# Mutations in a minibinder against a bacterial antitoxin

The target is a bacterial antitoxin.

Target sequence: MPIQTTYTQARENLAKLLDEVTQNREIVVIQRRGSEDVAMISAAELESLMETAYLLRSPKNAERLLSALGRALKNESNPQSIEQLRREVGFDSETP

Starting binder sequence: SSPEEQARLKKTAESLLEIAFQLIKGLRSPGLKRKAMKSAEEAIRRLSEGAPPKDVLRQIVEVFRTYLPLIAALPVFQQFVDKVFN

Predicted structure:
């Protein structure tokens, strides 16, 4: 749901638009006469989008993800226990 | 509301957390990975402390929406969210 604005409006309202982008995770599209539109997005959101796109460029990752979601949707998954998952992620060095 | 439903929702939360951690491991940005991991770890902590599985599921969905937005945008993910919460 991008916020549409003009160059002049963006210049006059920059602080408010920056707050919209960072606080509400909005995207602002700035329109300029004779130039291509420019989008403002929070740096954190852009990084998340770019990193997620990277994960999905791998056909193996995309297939694995869709299969796992499909199994979860059908209640056919067999997940690790919370304790096993915590150890696999490396939360602590202590034995159970 | 039933013990059977609570157990199923807990299993669902565990499944989503497993998927989230596998994806977070693949993130290249150290700062992004650290923030995403911390948020997912909080969900694990709440589930182990007995928080309602449906509330934990909402938190896990927010981890996907915040840190893995293109995955959260997939129709199959939205179908999953609808199934769990409706």
């Amino acid at each position: 749901m991008p916020i549409q604005t003009t160059y002049t409006q963006a210049r006059e309202n920059l602080a408010k638009l920056l707050d919209e982008v960072t606080q509400n995770r909005e995207i602002v599209v700035i329109q300029r006469r004779g130039s291509e539109d420019v989008a403002m997005i929070s740096a954190a959101e852009l990084e998340s989008l770019m990193e997620t796109a990277y994960l999905l460029r791998s056909p193996k990752n995309a297939e694995r993800l869709l299969s796992a979601l499909g199994r979860a949707l059908k209640n056919e998954s067999n997940p690790q226990s919370i304790e096993q998952l915590r150890r696999e992620v490396g939360f602590d060095s202590e034995t159970p | 509301s039933s013990p059977e439903e609570q157990a199923r929702l807990k299993k669902t939360a565990e499944s989503l957390l497993e998927i989230a951690f596998q994806l977070i491991k693949g993130l290249r940005s150290p700062g992004l990975k650290r923030k995403a991991m911390k948020s997912a770890e909080e969900a694990i902590r709440r589930l182990s402390e007995g928080a309602p599985p449906k509330d934990v599921l909402r938190q896990i969905v927010e981890v996907f929406r915040t840190y893995l937005p293109l995955i959260a945008a997939l129709p199959v993910f939205q179908q999953f969210v609808d199934k769990v919460f409706n």

All structures and effects on binding described here are computed predictions, not measurements.

## Trial 1: L70R

Relative to the starting design, which serves as the first reference, L70R is predicted to bind worse. The mutation replaces a hydrophobic leucine in the binder's fourth helix with a long, charged arginine. Neither design can be placed reliably on the target, so contacts cannot explain the decline. The binder keeps Leu70.

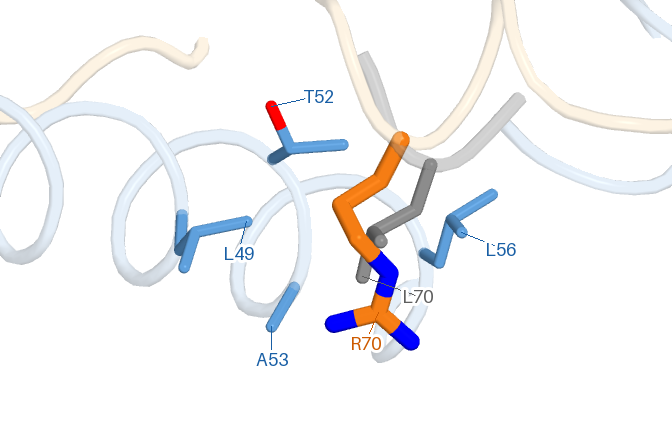
L70R beside target Leu49, Thr52, Ala53 and Leu56, with the old side chain in gray, the new one in orange and the target's residues in blue. These views use one predicted model apiece and draw its polar contacts as dashes; the text goes by what most predictions agree on, which may be fewer bonds.

## Trial 2: T12V

Taken on its own, T12V appears neutral for predicted binding. Valine preserves the branched shape of threonine in the binder's first helix while exchanging a hydroxyl for a methyl group. The arrangement of the complex remains uncertain, and the mutation is not retained.

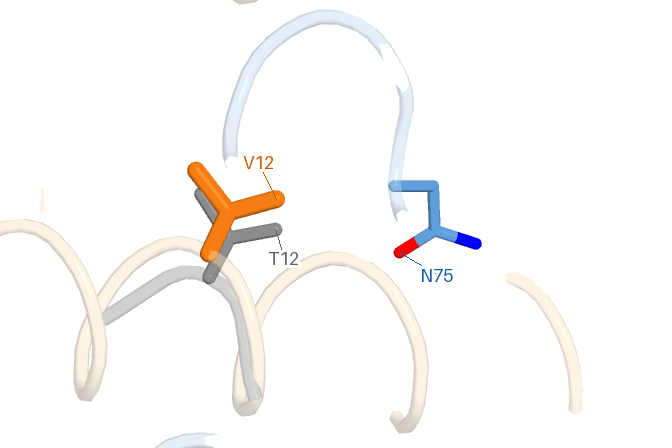
T12V shown with target Asn75.

## Trial 3: Y67H

If we introduce Y67H, predicted binding holds about steady. Histidine puts a smaller, more polar ring in the binder's third helix, but neither version yields dependable contacts to compare. The reference is unchanged.

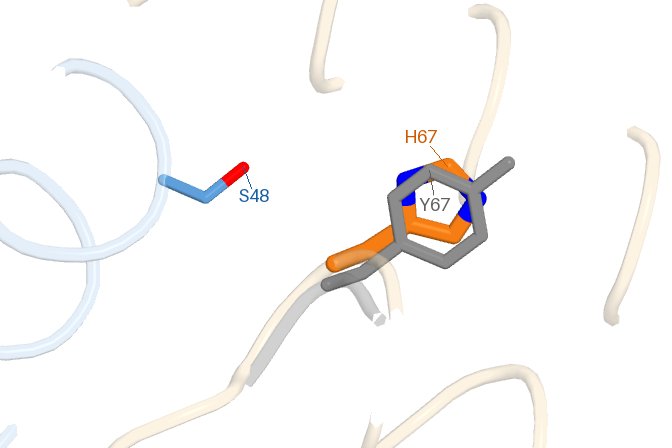
Y67H shown with target Ser48.

## Trial 4: F80M

Compared with the reference, F80M is expected to bind about the same. The flexible methionine, in the binder's fifth helix, rests against target Leu73, whereas the reference has no settled placement. This hydrophobic contact brings no clear advantage, and the mutation is set aside.

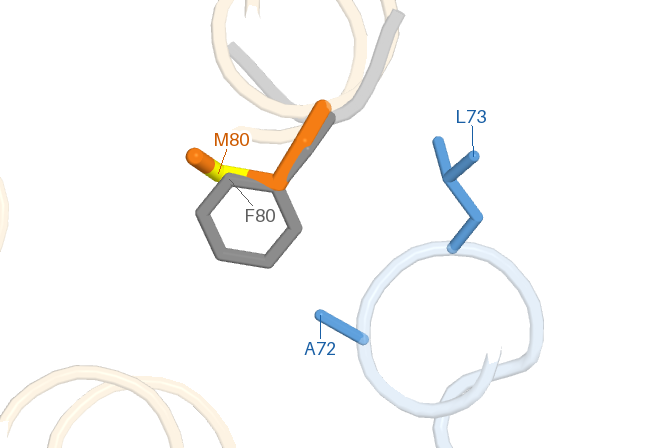
F80M beside target Ala72 and Leu73.

## Trial 5: L70Y

By itself, L70Y appears to disfavor binding in the prediction. Again the complex is too uncertain to interpret. Since both arginine and tyrosine fare worse than leucine, binder position 70 may prefer a moderately sized aliphatic side chain, and leucine stays.

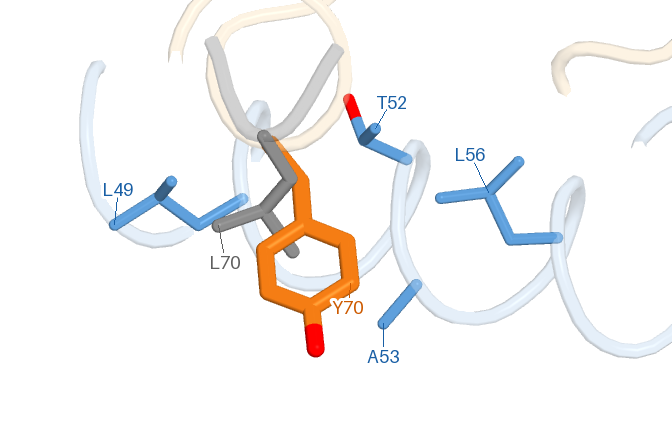
L70Y shown with target Leu49, Thr52, Ala53 and Leu56.

## Trial 6: R28F and Y67N

When we introduce R28F and Y67N together, modelled binding loosens. The binder loses a positive charge from the loop after its first helix and an aromatic ring from its third helix. With no trustworthy contacts and neither mutation tested alone, the loss cannot be assigned to either. Both are dropped.

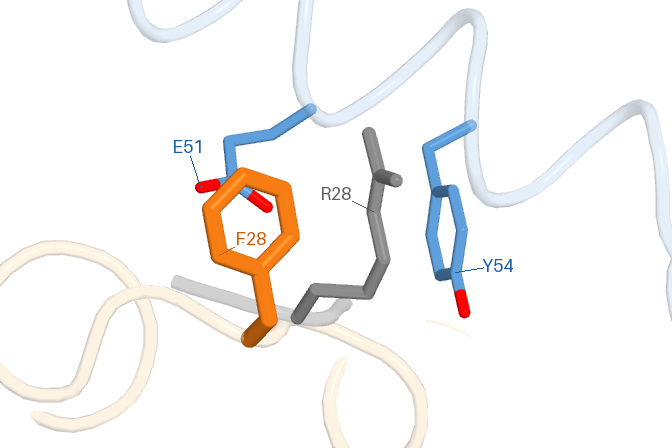
R28F beside target Glu51 and Tyr54.

## Trial 7: L27P and L32Q

Relative to the reference, the pair L27P and L32Q is predicted to bind worse. Proline restricts the backbone of the same binder loop, and glutamine makes a site in the second helix polar. Either change could cost hydrophobic surface or disturb the local fold, but there is no reliable complex in which to check. Both leucines remain.

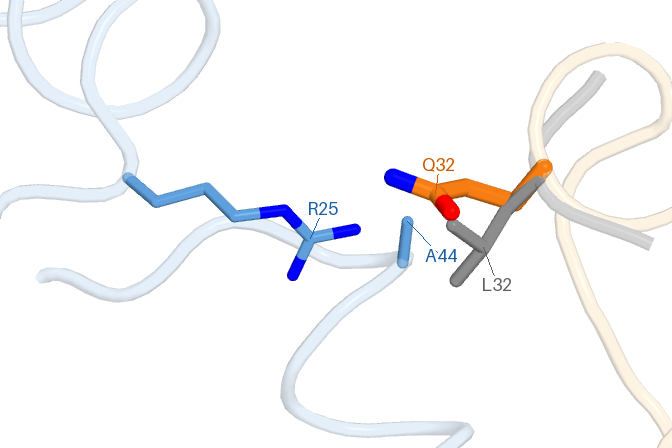
L32Q with target Arg25 and Ala44, the old binder superimposed on the new pose.

## Trial 8: E14L

Taken alone, E14L appears to favor predicted binding by a large margin. Where the reference has no dependable placement, the mutant adopts a defined one, with Leu14 of its first helix lying against target Pro79 and Ile82.

These target residues offer a nonpolar surface. Burying glutamate there would strip water from a charged group with little compensation, whereas leucine can cover the surface favorably, which plausibly accounts for the gain. The E14L design becomes the reference.

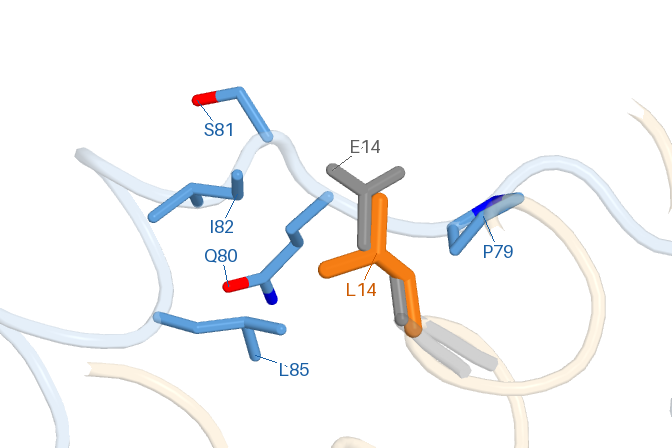
E14L among target Pro79, Gln80, Ser81, Ile82 and Leu85.

## Trial 9: L16F and E62R

If we introduce L16F and E62R, we see much looser predicted binding. In the binder's first helix, Leu16 contacts target Leu73, while its phenylalanine replacement meets target Leu69 and Ala72. In the third helix, binder Glu62 forms a salt bridge with target Arg25, but arginine in its place finds no lasting partner. Other contacts shift in both directions.

Reversing a charge opposite an arginine is a likely cause, although this trial cannot separate it from the added bulk at position 16. Neither mutation is kept.

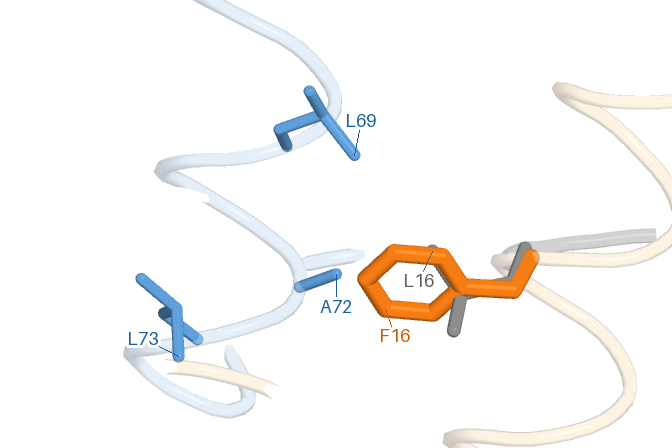
L16F beside target Leu69, Ala72 and Leu73.

## Trial 10: L23Q

Against the reference, L23Q is predicted to bind better. Leu23, late in the binder's first helix, touches target Leu55 and Leu65. Glutamine gives up the former, keeps the latter and adds a hydrogen bond to target Asn61. The site seems to suit a side chain with a nonpolar stem and a polar tip.

Elsewhere, binder Lys25 gains a salt bridge to target Glu88, and binder Ser29 a backbone hydrogen bond with target Glu51, while binder Lys11, Ser15 and Leu16 lose contacts. Some of the benefit may therefore come from a change in how the binder sits. L23Q joins E14L in the reference.

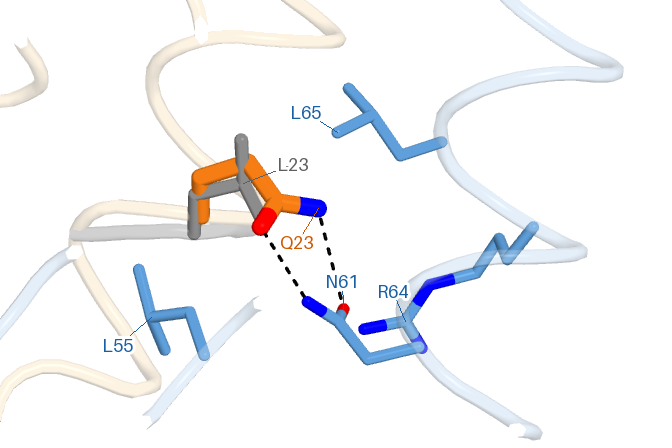
L23Q among target Leu55, Asn61, Arg64 and Leu65.

## Trial 11: Q23L and R28K

Taken together, Q23L and R28K appear to disfavor modelled binding. Leucine at binder position 23 recovers target Leu55 but forfeits the hydrogen bond to target Asn61. In the binder's loop, Lys28 preserves the backbone hydrogen bond with target Glu51 and the contact with target Tyr54, yet lacks the salt bridge and packing that arginine makes with that glutamate.

Conserving a charge thus need not conserve its interactions. Either mutation could contribute to the decline, and the reference stands.

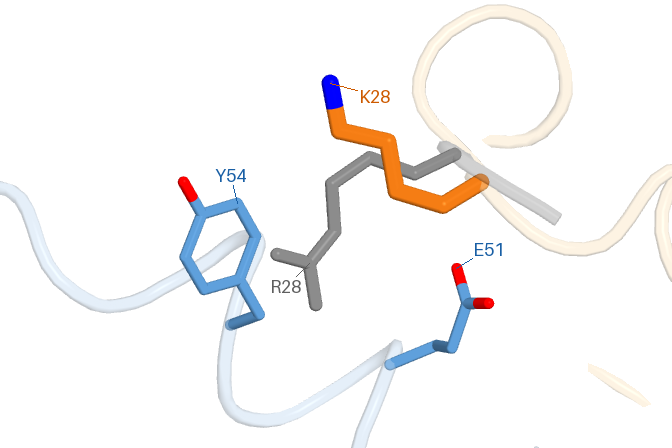
R28K shown with target Glu51 and Tyr54.

## Trial 12: L16W

With L16W introduced, predicted binding stays about level. Binder Leu16 only grazes target Leu69 in the current reference, while tryptophan lies against both Leu69 and Ala72 of the target. Binder Phe80 meanwhile loses its contact with that alanine, so the larger ring may merely redistribute packing.

This tolerance of bulk points toward E62R as the more damaging mutation in trial 9, though the ring and the background differ. L16W is not adopted.

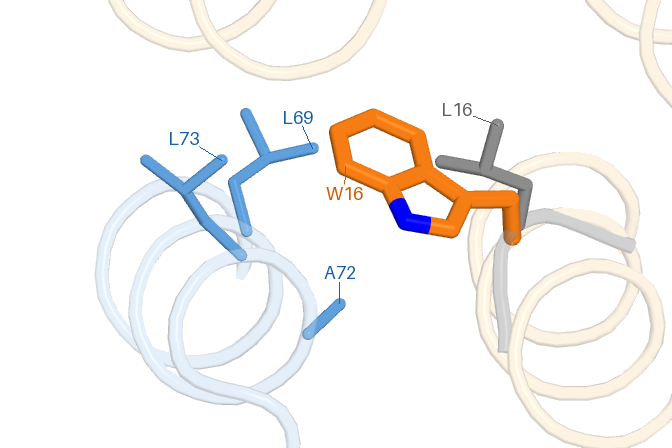
L16W beside target Leu69, Ala72 and Leu73.

## Trial 13: G26K

Relative to the reference, G26K is expected to bind about equally well. Gly26, at the end of the binder's first helix, has only marginal contact with target Tyr54 and Leu55. Lysine brings a positive charge near target Arg64, and binder Leu27 loses its contact with target Glu51. Neither change carries an evident penalty, perhaps because a flexible lysine can stay solvated. Glycine is retained.

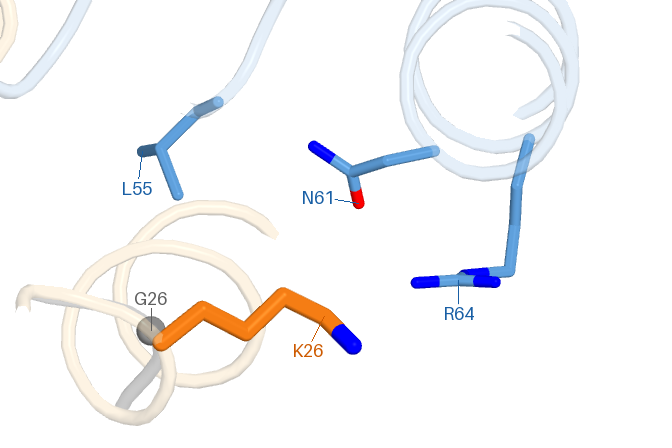
G26K shown with target Leu55, Asn61 and Arg64.

## Trial 14: E41K and F80I

As a pair, E41K and F80I appear to favor binding in the prediction. Glu41, in the binder's second helix, has no persistent target partner. Lysine there lies along target Val89 and Phe91 and hydrogen-bonds to the backbone of that valine, a role suited to its hydrocarbon chain and terminal amine. At binder position 80, isoleucine keeps the contact with target Leu73 and trades target Ala72 for Leu69.

Binder Lys11 also gains a hydrogen bond to the backbone of target Asn75, binder Glu62 a salt bridge to target Arg25, and binder Val76 a contact with target Leu73. Neither mutation is tested alone, so the credit belongs to the pair, and both enter the reference.

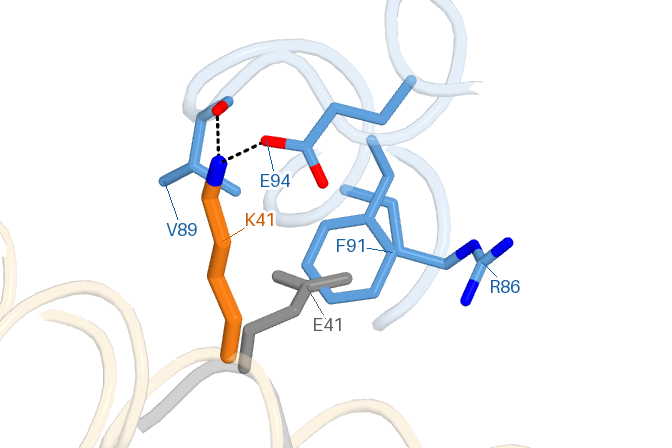
E41K among target Arg86, Val89, Phe91 and Glu94.

## Trial 15: F21L

If we introduce F21L, computed binding is essentially unchanged. Both side chains reach target Val89 from the binder's first helix, suggesting that this contact does not need an aromatic ring. Nearby, binder Ile44 shifts from target Leu85 to Val89, binder Leu17 takes up the vacated contact, and binder Glu18 hydrogen-bonds to the backbone of target Gln80. The reference keeps Phe21.

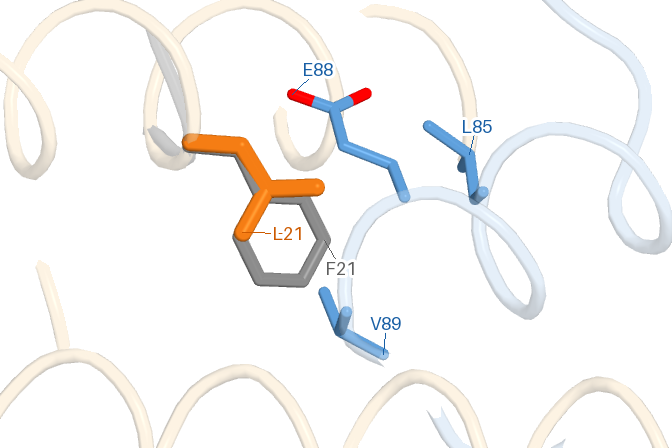
F21L beside target Leu85, Glu88 and Val89.

## Trial 16: S29K

Compared with the reference, S29K is predicted to bind much the same. Ser29, in the binder's loop, makes a hydrogen bond to target Glu47 and a backbone hydrogen bond with target Glu51. Lysine loses these bonds but rests against both glutamates, where general electrostatic attraction may compensate. The mutation is not carried forward.

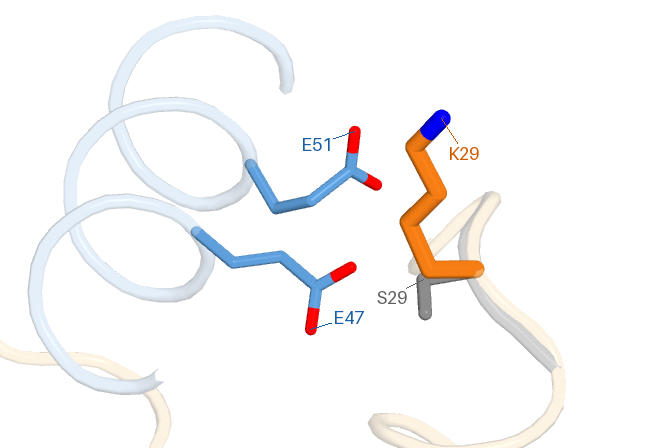
S29K shown with target Glu47 and Glu51.

## Trial 17: Q23L

Taken on its own, Q23L appears to weaken predicted binding. Leucine again contacts target Leu55 and Leu65 at the expense of the hydrogen bond to target Asn61. Binder Ile71 gains a contact with target Leu56, while binder Arg28 no longer packs against target Glu51.

This isolates one mutation of trial 11 in a newer background and agrees with trial 10: the polar interaction seems more valuable here than extra hydrophobic contact. The binder keeps Gln23.

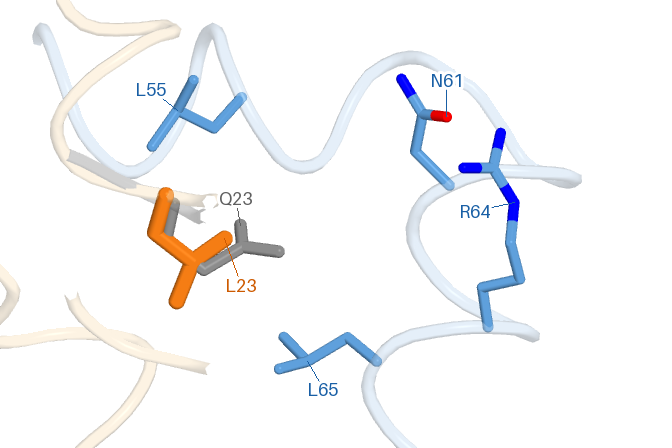
Q23L among target Leu55, Asn61, Arg64 and Leu65.

## Trial 18: F21W and M37L

When we introduce F21W and M37L, modelled binding remains about steady. Tryptophan at binder position 21 extends the contact with target Val89 to target Glu88, whereas leucine at position 37, in the second helix, only brushes the valine that methionine lies against. Binder Arg45 gains a contact with target Phe91, and binder Lys25 loses its salt bridge to target Glu88. These changes may offset one another, and neither mutation is kept.

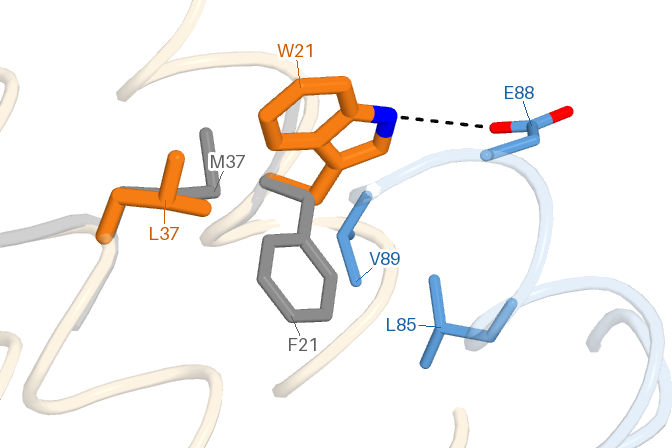
F21W and M37L beside target Leu85, Glu88 and Val89.

## The design with E14L, L23Q, E41K and F80I

The best design overall carries E14L, L23Q, E41K and F80I. It is predicted to bind far better than the starting design, and its interface is modelled with confidence.

Final binder sequence: SSPEEQARLKKTALSLLEIAFQQIKGLRSPGLKRKAMKSAKEAIRRLSEGAPPKDVLRQIVEVFRTYLPLIAALPVFQQIVDKVFN

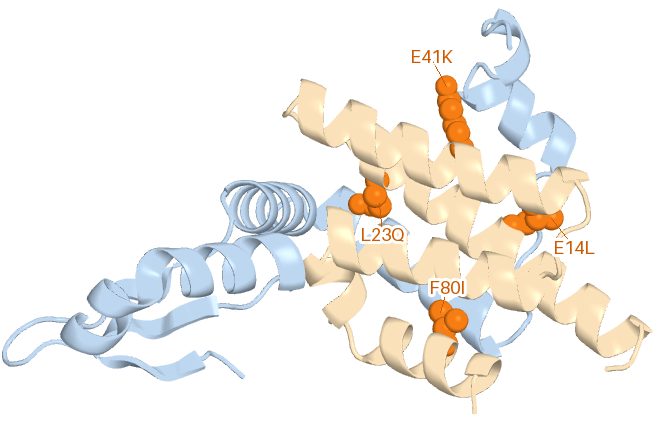
The whole final complex, with the target in pale blue, the binder in pale orange and the side chains that differ from the start as orange spheres.

## What this target wants from a binder

The predictions favor nonpolar cover for the target's hydrophobic patches. The clearest case is binder position 14, where leucine in place of glutamate faces target Pro79 and Ile82. In the final complex, binder Leu70 covers target Leu49, Thr52 and Ala53, which may explain why arginine and tyrosine fare poorly there. Binder Val76 and Ile80 meet target Leu69 and Leu73, although the separate value of isoleucine is unresolved.

Around these patches, the predictions favor specific polar partners. Glutamine at binder position 23, bonded to target Asn61, is the best supported. Evidence from paired mutations also points to binder Lys41 against target Val89 and Phe91, binder Arg28 against target Glu51, and binder Glu62 opposite target Arg25.

The changes to avoid, by the same predictions, are an acid at binder position 14, leucine at 23, and a charged or bulky aromatic residue at 70. Reversing the charge at 62, replacing the arginine at 28, and exchanging the leucines at 27 and 32 for proline and glutamine are also suspect, though seen only in combinations. Binder positions 16, 21, 26 and 29 each tolerate a substitution without predicted gain, so an added contact alone is no assurance of a better design.